A patch of protein surface that mixes arginines and a glutamate with exposed leucine and methionine asks a binder to pair charges and cover hydrophobic side chains in the same small area. This was the problem posed to a nanobody by a DUF6950 domain-containing protein from Sphingomonadales. Structures here were computer-generated, and effects on binding were predicted from them rather than measured.

Target sequence: MRVIGWEKRLQQVLDAWGDREHGWQATCGDFAAEVVEAVAGRDVRPLIGLPVRSAREVAELYRHAGVRSLAGAVTKVLGEPRSRLMARRGDIVEADGDMALGVCLGERAAFLLDRGLVFLPMSAAVRSWSVE

Starting nanobody: QVQLVESGGGLVQAGGSLRLSCAASGFDISTVIMYWYRQAPGKEREWVAAIDGLTDETEYADSVKGRFTISRDNAKNTVYLQMNSLKPEDTAVYYCYVSLDRDYWGQGTQVTVSA

Backbone model:
Amino acid sequence: MRVIGWEKRLQQVLDAWGDREHGWQATCGDFAAEVVEAVAGRDVRPLIGLPVRSAREVAELYRHAGVRSLAGAVTKVLGEPRSRLMARRGDIVEADGDMALGVCLGERAAFLLDRGLVFLPMSAAVRSWSVE
Amino acid sequence: QVQLVESGGGLVQAGGSLRLSCAASGFDISTVIMYWYRQAPGKEREWVAAIDGLTDETEYADSVKGRFTISRDNAKNTVYLQMNSLKPEDTAVYYCYVSLDRDYWGQGTQVTVSA
Repeated sequence: MRVIGWEKRLQQVLDAWGDREHGWQATCGDFAAEVVEAVAGRDVRPLIGLPVRSAREVAELYRHAGVRSLAGAVTKVLGEPRSRLMARRGDIVEADGDMALGVCLGERAAFLLDRGLVFLPMSAAVRSWSVE
Repeated sequence: QVQLVESGGGLVQAGGSLRLSCAASGFDISTVIMYWYRQAPGKEREWVAAIDGLTDETEYADSVKGRFTISRDNAKNTVYLQMNSLKPEDTAVYYCYVSLDRDYWGQGTQVTVSA
């Protein structure tokens, strides 16, 4: 169940991340976790070992969580992925190639890339997770 | 201004068919994902089907796979839901939906399937 006012909370996350460069201090995993907290009121970072600060810590996170990919980590937290066609505004999405996590905004999705948030059509997403 | 207008609902016997239409205005359905949802009395609104206007990719809820087909006519800016082998459990108000800058819902069209 989503929290009351989640749309405004989500917009605040987008505003806060709008100019933030992607790096080990502010990964797309951290972005996705802030989205989930804004939308569903759940802090998922402890469940999967965020934050991470290096490639070694990412490998440790994957090993500890028993996953081999970004999609696997999200699945452990949010459940089985669904078609991008089932995505609603506020759901987590993944770009093709295990590249980035984002959030569905409707017609478009926001993905955190090196220079900050990039808004792409939902056709850029390959899978989605319900954020409830 | 964005507007969605559903039509084609009605009363039908179990095993029968209906075709719903959703006429869209204020945006181009060929560039977005269009959805059908439904809401049975006393239940929450549930996703039924979606079609990507750009790629024509479709997806269906498990409960309707093989019986319902979503389609579109870009020239009429209209989305359809062909419902075959209807069951009493399909009785609901059916809504057309699109997510753009905000969520847009049609007024809904009632489908009633009698035993």

Numbering ran sequentially along each chain, with no antibody scheme. At the start, binder D52 and E57 formed salt bridges with target R84, and binder D103 with target R89. Binder I33 and W47 lay against target L85 and M86, respectively.

Our model suggested that T58->Y/L100->I left recognition of the target about the same. Binder position 58 in CDR2 only grazed target L85 with either side chain. In CDR3, I100 settled against target E107, which L100 had merely brushed. Binder E57 lost its packing on target L85, however, and binder S99 its backbone hydrogen bond to E107, perhaps cancelling the gain. Neither edit was kept.

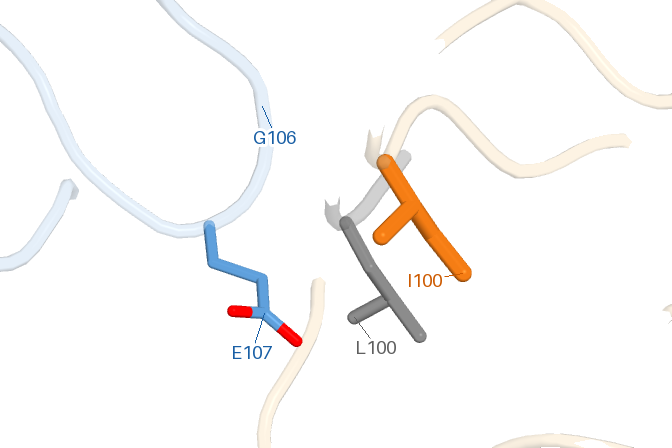
L100->I near target G106 and E107, with the old side chain gray, the new one orange and target residues blue. Throughout, dashed lines are the polar contacts of just the one model drawn; the text counts only contacts that most of the models share.

With T31->A/Y35->D, the complex was predicted to hold about as well as before. Both edits lay in CDR1, and the nanobody adopted a different pose. Binder A31 met target R56, while position 35 traded a hydrogen bond to the target A87 backbone for a salt bridge with target R68. The starting design remained the current lead.

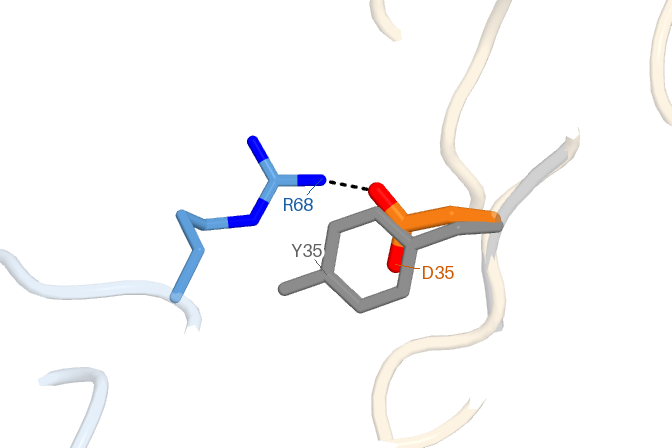
Y35->D beside target R68, with the old binder laid onto the new pose.

For Y35->W/S99->K, the predicted binding verdict was strongly unfavorable. Binder Y35 and S99 had hydrogen-bonded to the backbone of target A87 and E107, respectively, and the variant could not be placed reliably. Larger side chains may have crowded these close approaches.

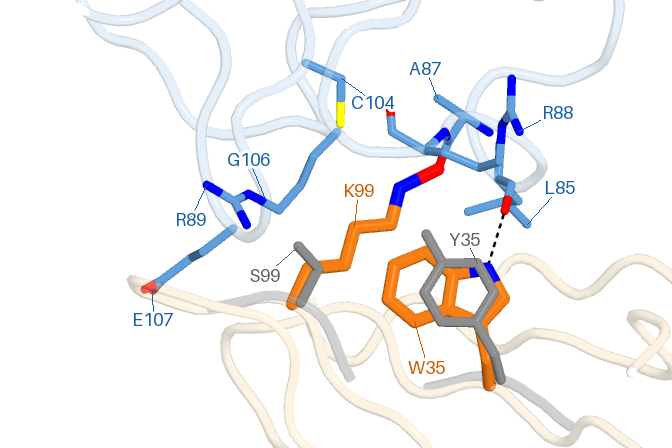
S99->K and Y35->W among target L85, A87, R88, R89 and E107.

The model indicated that T55->W/L100->I severely hindered recognition. No dependable pose emerged. Binder T55 had sat at the edge of target R84, and since I100 had been tolerated earlier, the bulky tryptophan in CDR2 was the likelier cause.

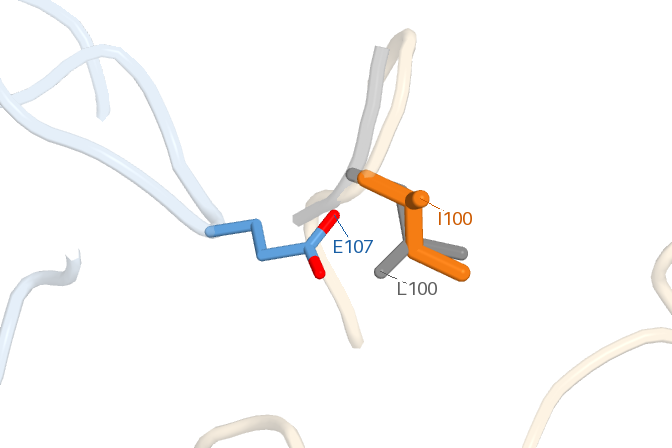
L100->I near target E107, with the variant laid onto the earlier pose.

Owing to E59->L/S99->K, the modelled complex weakened sharply, and its geometry became uncertain. Binder E59 had rested against target S83 and L85. Both designs carrying K99 had now fared badly, possibly because lysine brought bulk and positive charge near target R89, although neither isolated it.

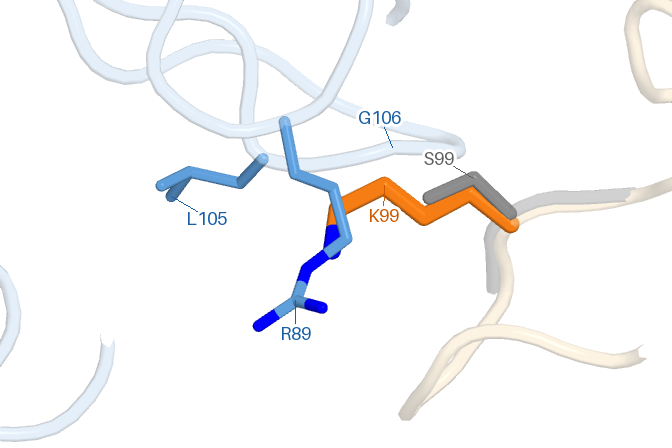
S99->K near target R89, L105 and G106, with the variant overlaid on the earlier pose.

Looking at S99->A/R102->L, the computed verdict was favorable. Binder A99 kept the backbone hydrogen bond to target E107 and added packing against target R89, while binder L100 closed onto E107. Position 102 only skimmed R89 before and after, but removing a positive charge there may have eased repulsion. Both CDR3 edits went into the current lead.

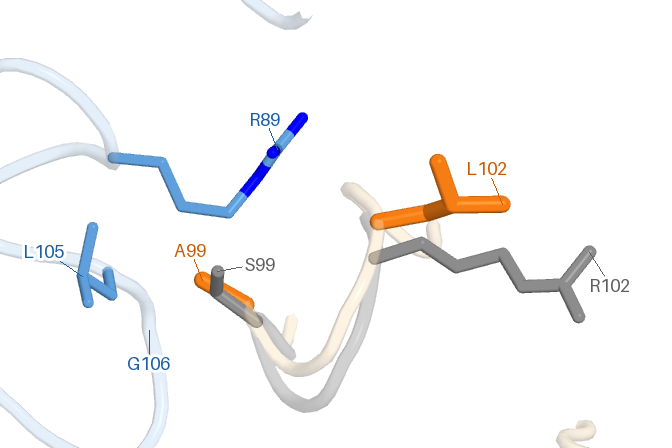
S99->A and R102->L beside target R89, L105 and G106.

Our model suggested that D52->G/T58->S greatly impaired recognition. Glycine removed the binder carboxylate that had paired with target R84, and no credible arrangement was found. That loss seemed more important than the edit at 58, which had little contact with target L85.

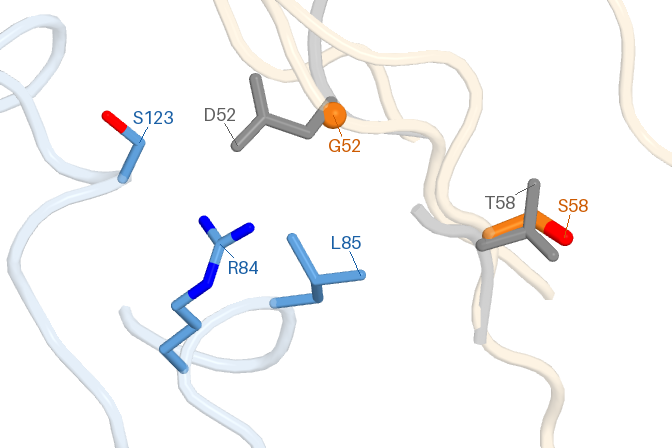
D52->G and T58->S near target R84, L85 and S123, with the variant laid onto the earlier pose.

After L54->V/L100->F, the complex was predicted to be much weaker and had no trustworthy pose. Binder L54 had only brushed target P121 and S123, whereas L100 had pressed against target E107. An aromatic ring may have fitted poorly there, but the two effects could not be separated.

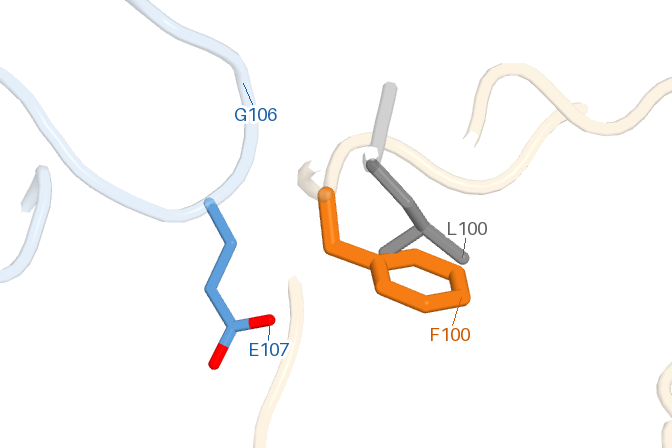
L100->F beside target G106 and E107.

On V32->A/D52->V, the predicted verdict was heavily unfavorable. Alanine shortened a CDR1 side chain that had leaned on target E107, and valine could not replace the salt bridge from binder D52 to target R84. The pose was unresolved, again consistent with a need for that aspartate.

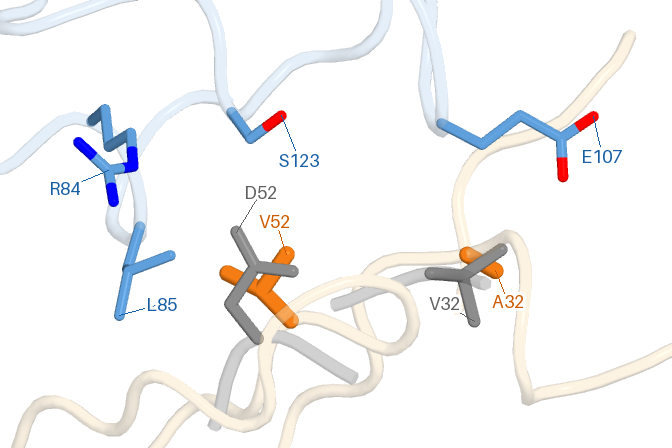
D52->V and V32->A with target R84, L85, E107 and S123.

The model suggested that Y35->F/L100->I enhanced recognition. Binder F35 gave up the hydrogen bond to target A87, but I100 added a backbone hydrogen bond to target E107 while still packing there. Binder Y97 gained a hydrogen bond and packing with target R88, and binder A99 reached target G106. A better-seated CDR3 apparently outweighed the lost bond, and this design became the current lead.

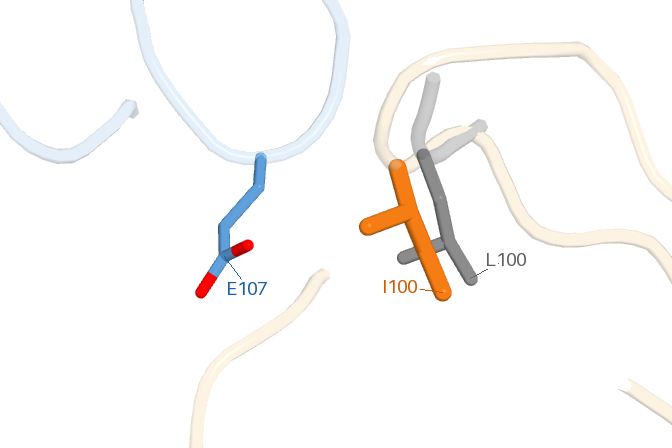
L100->I beside target E107.

With F35->Y/L54->G, the modelled complex stayed about as strong as before. The restored hydroxyl bonded to the backbone of target L85 and A87, and binder T31 bonded to target E107, while G54 made no lasting contact. The new contacts of binder Y97 with target R88 and of A99 with target G106 disappeared, suggesting an even trade. The edits were not carried forward.

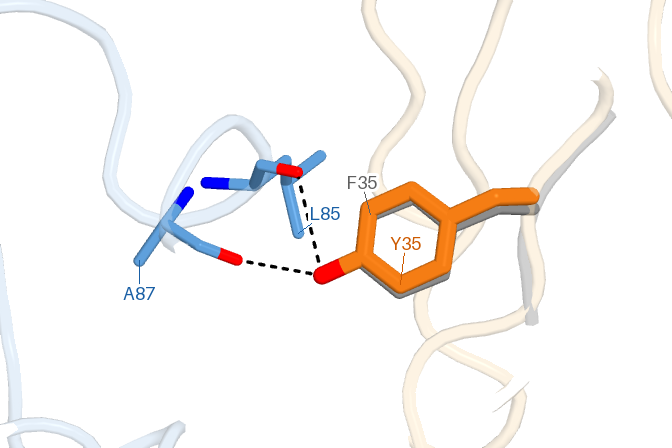
F35->Y beside target L85 and A87.

For E57->D/T58->I, the computed binding verdict was favorable. The shorter binder D57 kept the salt bridge with target R84 but no longer lay against target L85, and I58 remained as peripheral as threonine had been. These contacts did not explain the gain. The pair joined the current lead.

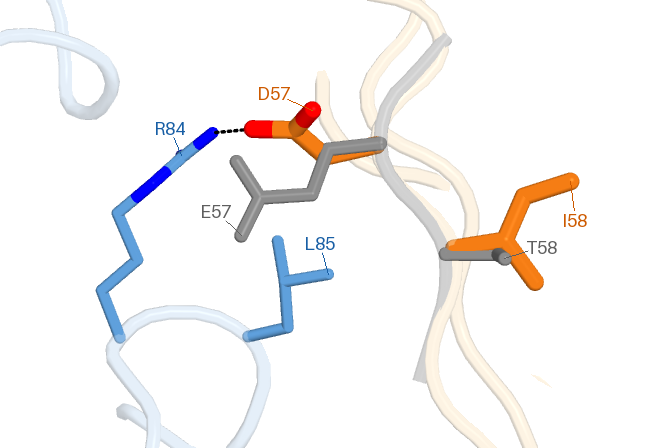
E57->D and T58->I near target R84 and L85.

Our model suggested that Y97->E/L102->M hindered recognition. Binder E97 formed a salt bridge with target R88 in place of tyrosine's hydrogen bond and packing, and binder Y37 also engaged that arginine. M102 stayed at the fringe of target R89. An aromatic ring may have suited R88 better than a charge that is costly to desolvate, though the methionine could have contributed.

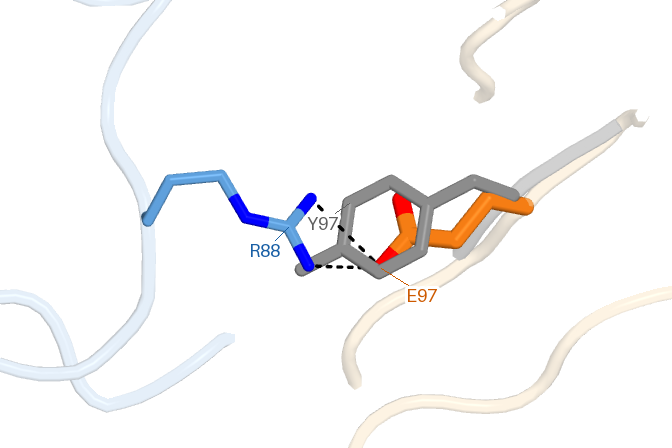
Y97->E beside target R88.

Owing to D52->S/D101->Y, the predicted complex weakened greatly, with no reliable placement. Serine removed the binder charge facing target R84, and tyrosine replaced an aspartate lightly touching target R89 and L105. Every replacement of D52 had accompanied a large drop, though always alongside another edit.

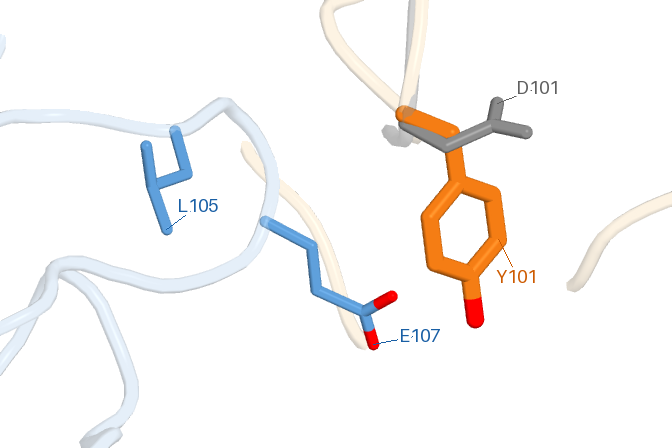
D101->Y near target L105 and E107, with the variant overlaid on the earlier pose.

Looking at T31->D/L102->R, the predicted verdict was unfavorable. Binder D31 lost threonine's slight contact with target E107, and R102 sat loosely by target R89. Binder V32 also let go of E107, and binder Y97 of target R88. Each edit put a charge near a like charge, so repulsion was a plausible cause.

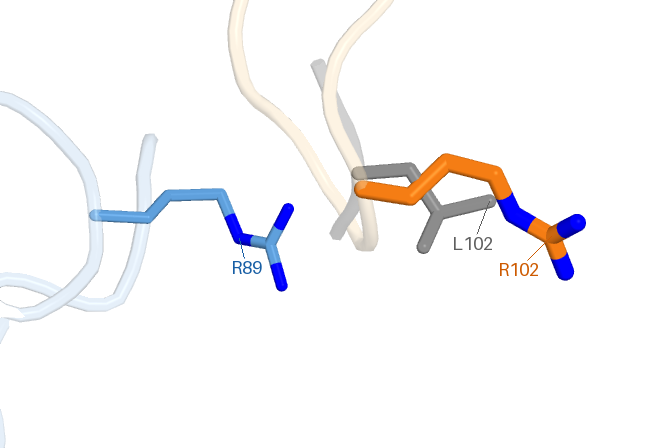
L102->R beside target R89.

The model indicated that D101->T/L102->R strongly hindered recognition, leaving no convincing pose. Both binder positions had made only glancing contact with target R89. Removing an acid while adding a base probably made CDR3 too positive for that neighborhood.

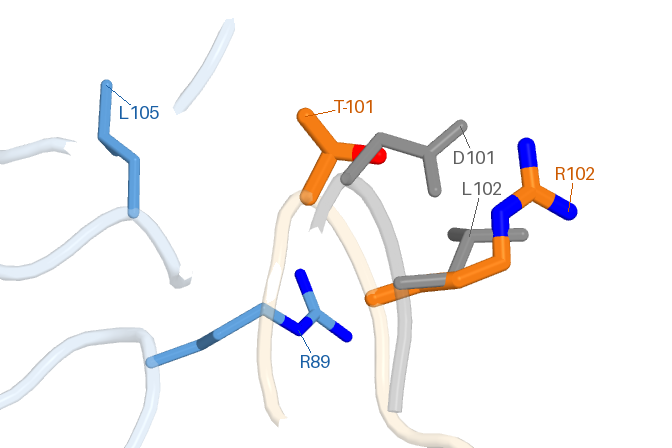
D101->T and L102->R near target R89 and L105, with the variant laid onto the earlier pose.

The best design carried Y35->F/E57->D/T58->I/S99->A/L100->I/R102->L. It was predicted to bind far better than the start, with a confidently modelled interface.

Final sequence: QVQLVESGGGLVQAGGSLRLSCAASGFDISTVIMFWYRQAPGKEREWVAAIDGLTDDIEYADSVKGRFTISRDNAKNTVYLQMNSLKPEDTAVYYCYVAIDLDYWGQGTQVTVSA

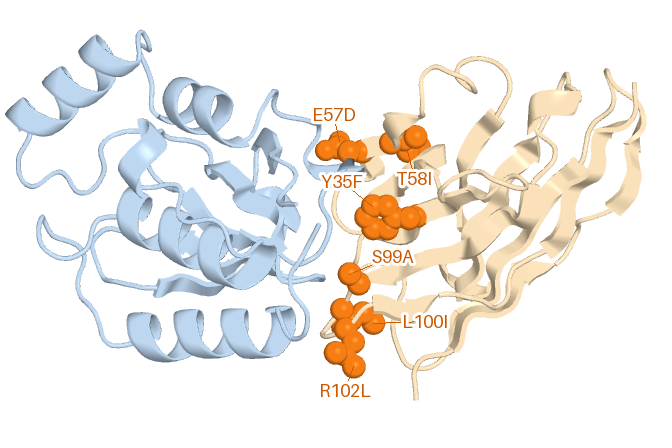
The final complex, with the target pale blue, the binder pale orange and side chains that differ from the start as orange spheres.

Overall, the predictions favored acids facing two target arginines: binder D52 and D57 at R84, supported by a hydrogen bond from T55, and binder D103 at R89. At target R88 they leaned toward a tyrosine, binder Y97. Binder I33, W47 and E59 covered target L85 and M86. In CDR3, a small A99 and an aliphatic I100 suited backbone pairing with target E107, alongside an uncharged L102, while position 35 accepted phenylalanine or tyrosine. With the caution that edits always came in pairs, the predictions argued against losing binder D52 or D101, placing positive charge at 99 or 102 or an acid at 31, and adding bulk as W35, W55 or F100.